User: The target is a CdiI immunity protein domain-containing protein from Comamonadaceae.

Target sequence: MRFELIDHLTKVYFGQDADILFGETGAEIMASYRESSTPAELAALRAEIADYLGSHDDVEAAFARDFPRDYIPEDFGTSAKQFLDSVLAAVQ

Starting minibinder: MSRRERRAIRREVLRLLRSALEGRGMSPREITYILLHVRPLLNQMGDPEYVEFLKNLNKEFLNKLVESLAEIAKETMKDKKWYKIFERRAAR

Co-folded model of the target and the binder:
């Protein structure tokens, strides 16, 4: 699967009950993600997001189709671009 | 029982478990691991079993459940890659 890290992130960390499991804000959720990741894994996620953004003319339609999220925290915005940019910022 | 009611109760049970586990000084990672394993059990339980579970949910039962879950988590989380296990179980 080409985008397996994005798939894992969206299905688990922004999935059902994410606010109870990992944290109420996107920042808190990503802190948990960073804590459980090596530098190499964080770099791989950054590369996957860059690849995804570069591979789609209509990122919003593609992301909504490919990676629906059960939990959408306010601090990470509502659009796919806002979400992916926020994730990138959190894993620098 | 409706899906909405089951979801609301599941979230409340998870919050109660989180609070009890925090009260025992368990780490956020340990608590998240436990809750991620409890959630599918609550989702897959049929209505008769769920009602019986809720009837028996009291302070004594919760304490025994938490102690058992903490022991299981301690043994299982010896593997540093516990977060990768979620991918193979396919979050739903």
């Amino acid at each position: 699967m080409r985008f397996e890290l994005i798939d894992h992130l969206t299905k688990v960390y922004f999935g059902q009950d994410a606010d109870i499991l990992f944290g109420e804000t996107g920042a808190e959720i990503m802190a948990s993600y960073r804590e459980s990741s090596t530098p190499a894994e964080l770099a791989a996620l950054r590369a996957e997001i860059a690849d995804y953004l570069g591979s789609h003319d209509d990122v919003e339609a593609a992301f909504a189709r490919d990676f629906p999220r059960d939990y959408i925290p306010e601090d990470f915005g509502t659009s796919a671009k806002q979400f992916l940019d926020s994730v990138l910022a959190a894993v620098q | 029982m409706s899906r909405r009611e089951r979801r609301a109760i599941r979230r409340e049970v998870l919050r109660l478990l989180r609070s009890a586990l925090e009260g025992r000084g368990m780490s956020p990672r340990e608590i998240t691991y436990i809750l991620l394993h409890v959630r599918p059990l609550l989702n897959q339980m049929g209505d008769p079993e769920y009602v019986e579970f809720l009837k028996n949910l009291n302070k004594e039962f919760l304490n025994k459940l938490v102690e058992s879950l903490a022991e299981i988590a301690k043994e299982t989380m010896k593997d540093k890659k516990w977060y990768k296990i979620f991918e193979r179980r396919a979050a739903r």

All structures and binding effects here are model predictions, so experiments might show otherwise.

Is the binder's Arg39Met mutant predicted to bind more strongly?

Model: No, it appears to bind far more weakly. Arg39, on binder helix 2, hydrogen-bonds to the backbone of the target's Gln16. Methionine cannot donate that bond, which may be why no reliable pose emerges.

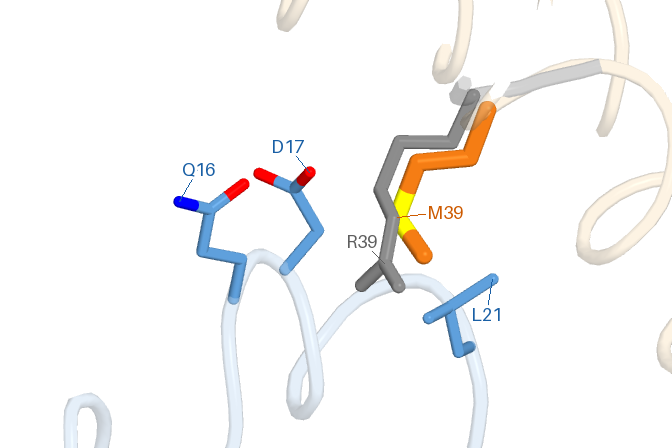
Arg39Met near target Gln16, Asp17 and Leu21, with the old side chain gray, the new one orange and target residues blue. Only one of the repeated predictions is pictured each time, with dashes for its possible hydrogen bonds; the description keeps to bonds found in a majority of the models.

User: Any binding penalty from Arg11Asn?

Model: Yes, a predicted penalty. Arg11, on helix 1, forms salt bridges with the target's Asp17 and Asp19 and rests against its Ile20. The mutant's placement is uncertain, but short, neutral asparagine probably serves this acidic loop region poorly.

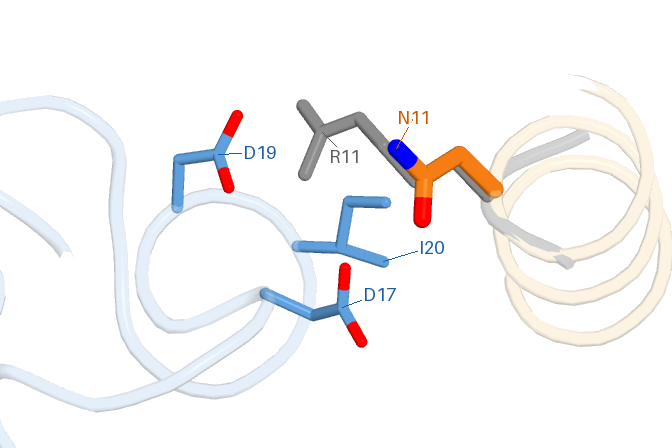
Arg11Asn near target Asp17, Asp19 and Ile20.

User: What happens to binding if we go with Arg10Met?

Model: Predicted binding gets weaker. Position 10 loses its salt bridge to the target's Asp17, and the pose shifts. Binder Arg7 picks up target Asp19, but Arg11 and Leu14 also let go of Asp17, suggesting that Arg10 helps anchor helix 1.

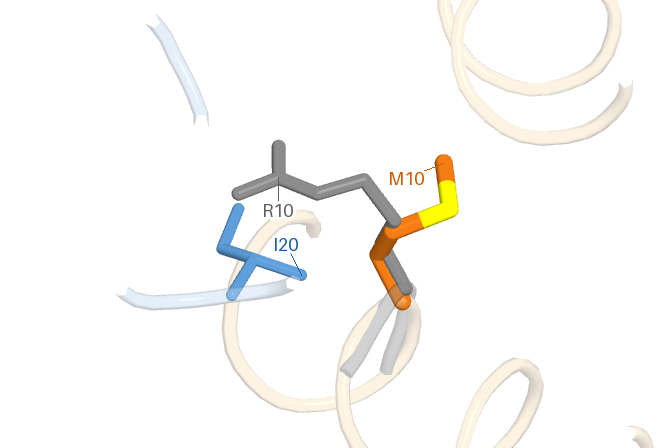
Arg10Met with target Ile20.

User: Assess whether Arg11Leu, Arg15Asn, Leu36Ile and Arg39Ile together are likely to gain or lose affinity.

Model: They are likely to lose a great deal, and no dependable pose is predicted. Binder Arg15 and Leu36 originally lie against target Ile20 and Leu21, respectively. No mutation is isolated, though losing the charges at 11 and 39 is a plausible cause.

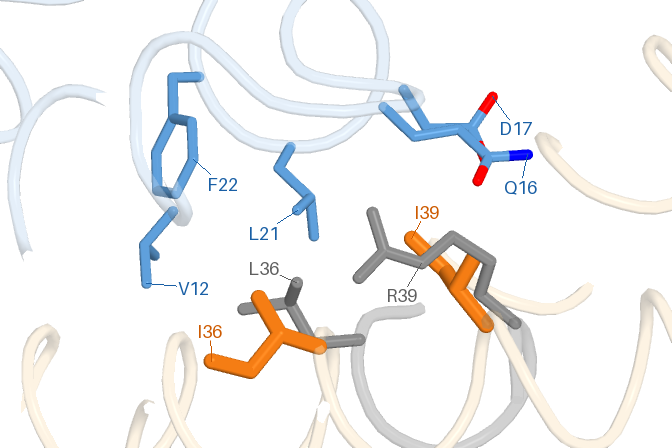
Arg39Ile and Leu36Ile near target Gln16, Asp17, Leu21 and Phe22.

User: Is Arg39Lys predicted to strengthen binding?

Model: Yes, it appears to, and it becomes the running best. Lysine keeps the hydrogen bond to the target's Gln16 backbone. A positive donor seems to suit this spot, although the contacts don't explain lysine's edge over arginine.

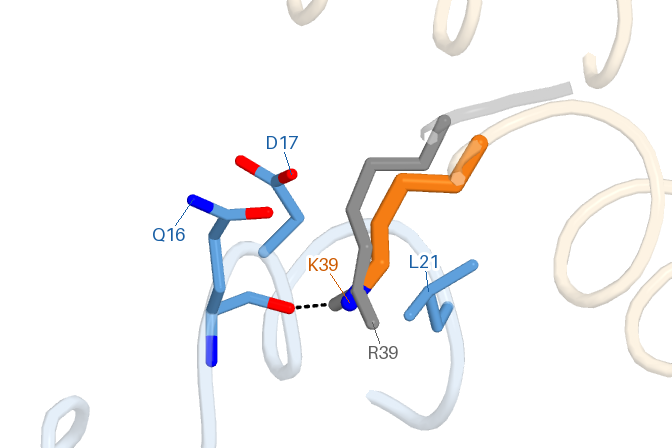
Arg39Lys near target Gln16, Asp17 and Leu21.

User: Any penalty from Lys80Arg with Arg88Glu?

Model: None; it's a large predicted bonus, and both carry forward. Neither helix 5 position had a lasting contact, but Arg80 now forms a salt bridge with the target's Glu41, while Glu88 stays free. Binder Lys39 also gains target Asp17 and Leu35 gains Ile20, though Asn43 loses its bond to Gln16. The added charge pairs may help, but the credit can't be divided.

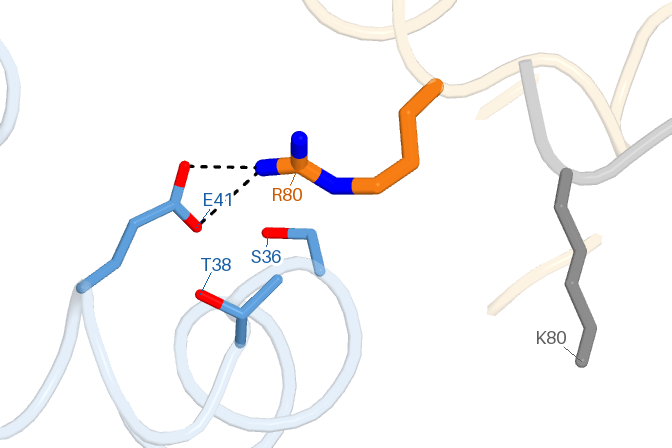
Lys80Arg near target Ser36, Thr38 and Glu41.

User: What happens with Ala8Tyr and Tyr83Arg?

Model: Predicted binding improves, making this the running best. Tyr83, on helix 5, only leaned on the target's Ser36. Arg83 keeps that contact and hydrogen-bonds to target Tyr13 and Ser32, whose hydroxyls suit a long donor. Position 8 has no steady contact either way, so Arg83 is the likelier contributor.

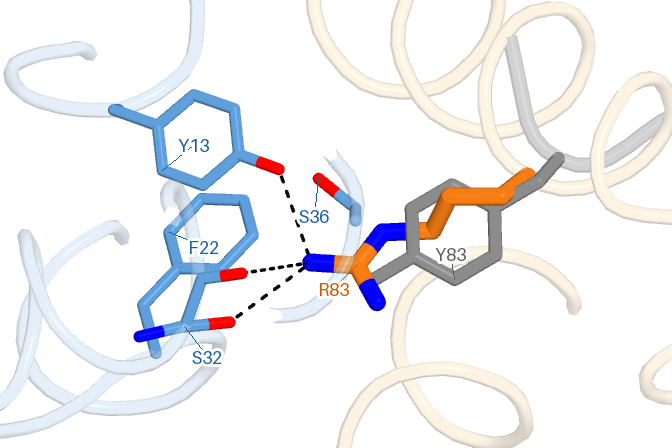
Tyr83Arg among target Tyr13, Phe22, Ser32 and Ser36.

User: Are Arg3Pro and Pro28Lys likely to gain or lose affinity?

Model: Likely to lose it. Neither position held the target before, and Lys28 only grazes its Phe22 and Glu28. Nonpolar contacts rearrange, and binder Arg83 loses its bond to target Tyr13. Proline might disturb the start of helix 1, but the cause is unclear.

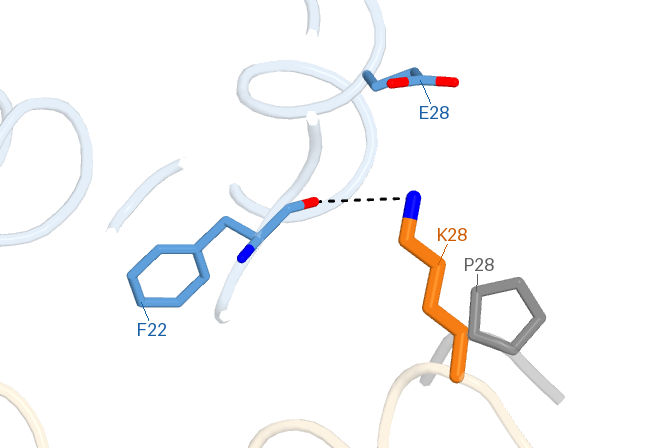
Pro28Lys near target Phe22 and Glu28.

User: Is a mutant with Arg11Ile, Arg18Lys, Arg29Glu and Lys39Tyr predicted to bind more strongly?

Model: No, it appears to bind much more weakly, with no trustworthy pose. Both 11 and 39 lose charges that paired with the target's Asp17. Arg18 had bonded to the target's Ile20 backbone, and Arg29 lay against its Glu35, which a glutamate could repel. Several causes may add up.

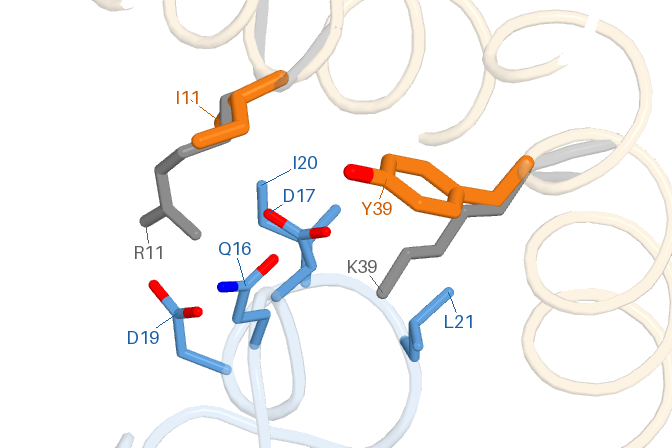
Lys39Tyr and Arg11Ile near target Gln16, Asp17, Asp19 and Ile20.

User: Any penalty from Leu14Ile with Arg29Gly?

Model: Yes, a heavy one is predicted. Leu14 rests on the target's Asp17 and Ile20, whereas Ile14 reaches only Ile20. Gly29 hardly meets target Glu35, and binder Leu35 comes off Ile20 and Leu21. Isoleucine's different branching or glycine's loosening of helix 2 could each spoil the fit.

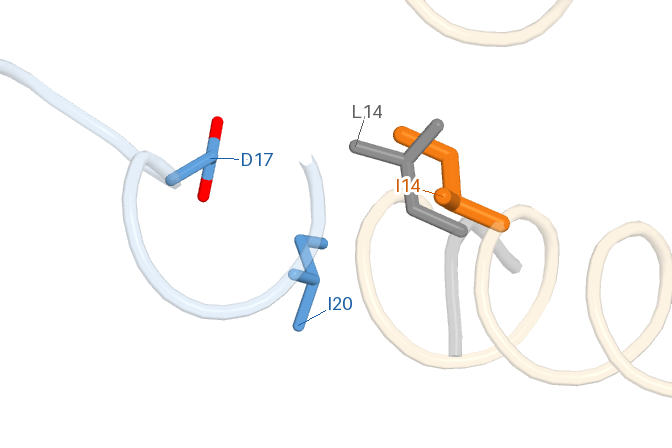
Leu14Ile beside target Asp17 and Ile20.

User: What if we go with Arg83Lys and Glu87Lys?

Model: Predicted binding gets much weaker. Glu87, on helix 5, hydrogen-bonds to the target's His8 and Tyr13 and nestles against its Val12. In a shifted pose, Lys87 pairs with target Glu41 instead, and binder Arg80 loses that partner. Lys83 keeps the Ser36 contact but neither of arginine's hydrogen bonds. One new salt bridge apparently can't replace this network.

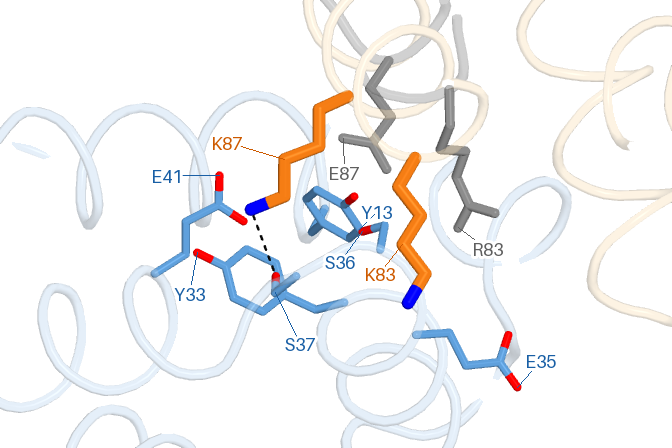
Glu87Lys and Arg83Lys near target Tyr13, Ser36 and Glu41.

User: Assess the likely affinity change from Arg10His, Arg15Val, Glu87Lys and Glu88Ile.

Model: A large loss is likely. The pose shifts, and His10 keeps just a hydrogen bond to the target's Asp17, where arginine had a salt bridge and a bond to Gln16. Val15 still meets target Ile20. Lys87 merely brushes target His8 and Glu41, and Ile88 drops the bond Glu88 makes to His8 in the running best. Glu87Lys again looks suspect, though it is never tried alone.

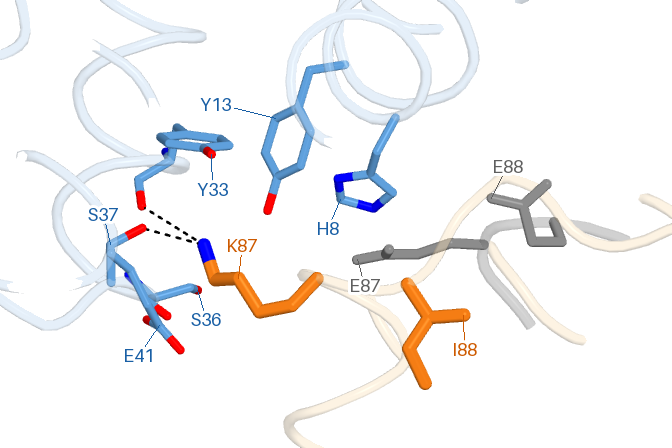
Glu87Lys and Glu88Ile near target His8, Tyr13 and Glu41.

User: Are Thr76Tyr, Lys84Arg, Phe86Leu and Arg89Lys together predicted to bind more strongly?

Model: Yes, they appear to, and all four join the running best. Lys84 only skimmed the target's Ser36, Ser37 and Glu41. Arg84 hydrogen-bonds to both serines and to Ser36's backbone, and takes over the Glu41 salt bridge from binder Arg80. Binder Arg29 also pairs with target Glu35. The other mutated positions have no lasting contacts, so arginine's multiple donors at 84 are the likeliest explanation.

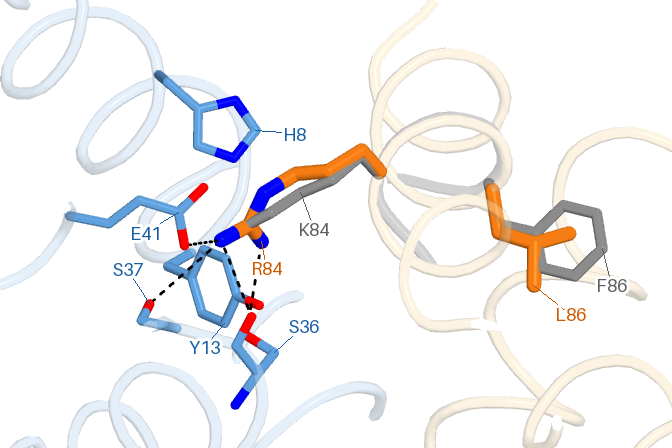
Lys84Arg and Phe86Leu with target His8, Tyr13, Ser36, Ser37 and Glu41.

User: Any penalty from Leu14Val with Arg84Glu?

Model: Yes, a large predicted penalty, and the binder sits differently. Glu84 keeps none of arginine's contacts, plausibly because the target's Glu41 repels it. The smaller Val14 retains target Ile20 but loses Asp17, which may add to the cost.

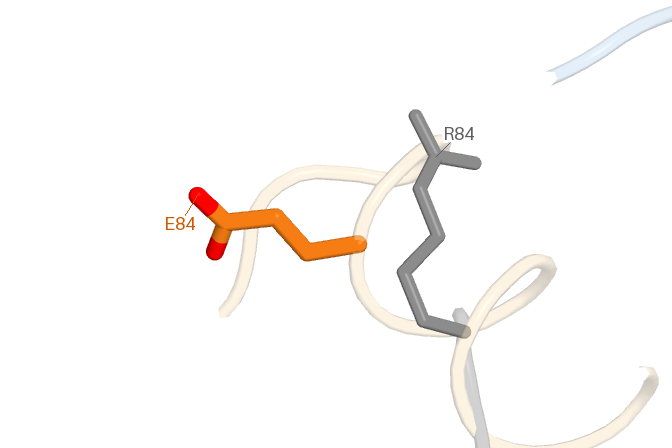
Arg84Glu, with no target residue close enough to be drawn.

User: What happens with Leu14Phe and Arg18Trp?

Model: Predicted binding weakens sharply, and the pose shifts. Phe14 leaves the target's Asp17 and Ile20 and only grazes its Leu21. Trp18 loses the bond that Arg18 now makes to the target's Asp19 backbone. Binder Arg15 and Leu35 also leave Ile20, so the rings may be too bulky here.

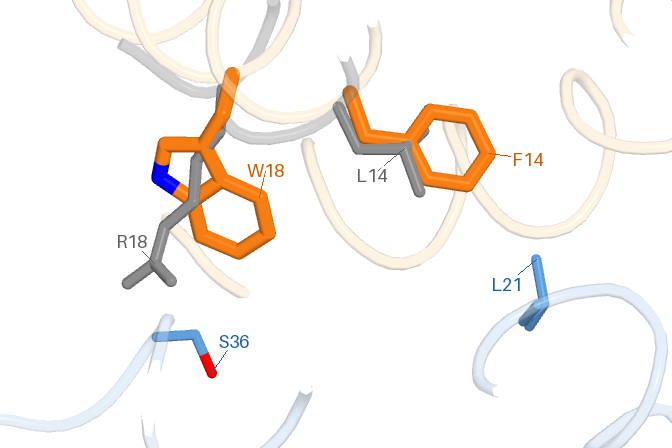
Leu14Phe and Arg18Trp with target Leu21 and Ser36.

User: Are Arg18Lys and Pro28Lys likely to gain or lose affinity?

Model: Likely neither; predicted affinity holds, and the running best stays. Lys18 bonds to the backbone of the target's Ile20 instead of Asp19, so either positive donor seems workable. Lys28 scarcely reaches target Glu28, and binder Arg29 loses its salt bridge to Glu35.

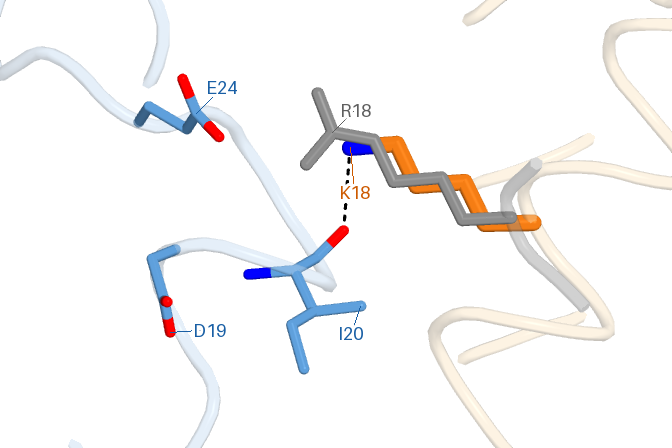
Arg18Lys near target Asp19, Ile20 and Glu24.

User: Is Arg15Leu with Arg83Ile predicted to bind more strongly?

Model: No, it appears to bind more weakly. Leu15 preserves the contact with the target's Ile20. Ile83 still touches target Ser36 but cannot hydrogen-bond to Tyr13 or Ser32, and binder Arg84 loses a bond to Ser36. Those polar losses are the more probable cause.

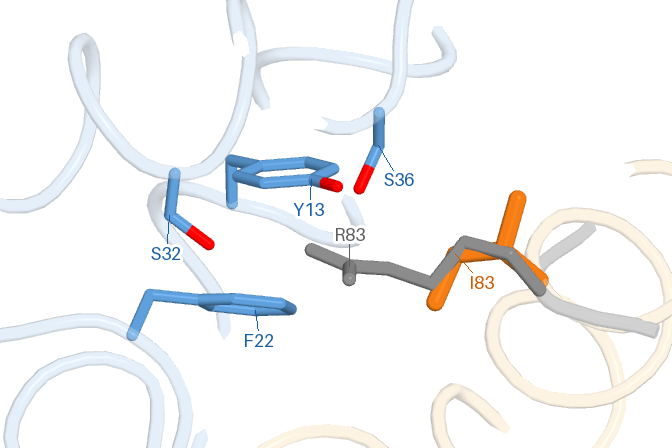
Arg83Ile among target Tyr13, Phe22, Ser32 and Ser36.

User: Which design is best overall, and what does this target want?

Model: The best carries Ala8Tyr, Arg39Lys, Thr76Tyr, Lys80Arg, Tyr83Arg, Lys84Arg, Phe86Leu, Arg88Glu and Arg89Lys. It is predicted to bind far better than the start, with a confidently modelled interface.

Final sequence: MSRRERRYIRREVLRLLRSALEGRGMSPREITYILLHVKPLLNQMGDPEYVEFLKNLNKEFLNKLVESLAEIAKEYMKDRKWRRILEEKAAR

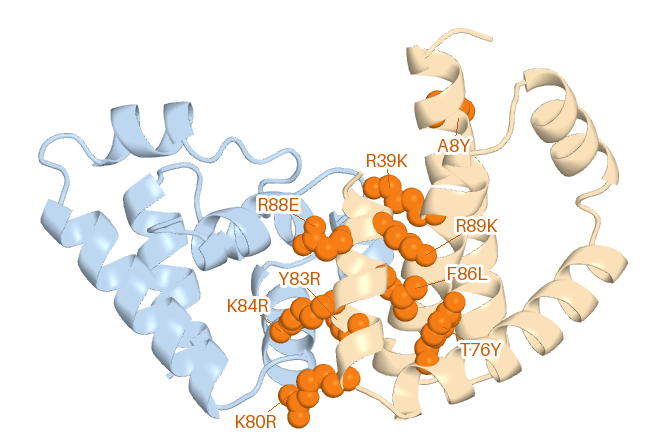
The final complex, with the target pale blue, the binder pale orange and side chains that differ from the start as orange spheres.

The predictions favor positive side chains around the target's Gln16, Asp17 and Asp19: arginine at binder positions 10 and 11, lysine at 39, and arginine or lysine at 18. Next to these, binder Leu14, Arg15, Thr32, Leu35 and Leu36 cover the target's nonpolar Ile20, Leu21 and Phe22, while Arg29 meets its Glu35.

On helix 5, they favor Arg83 for the target's Tyr13 and Ser32, Arg84 for its Ser36, Ser37 and Glu41, and Glu87 for its His8 and Tyr13, with Glu88 also reaching His8.

They disfavor removing the charge at binder 10, 11 or 39. On less direct evidence, from combined mutations, they also argue against replacing Leu14 or Arg83, putting glycine or glutamate at 29, placing a bulky ring at 18, and reversing the charge at 84 or 87.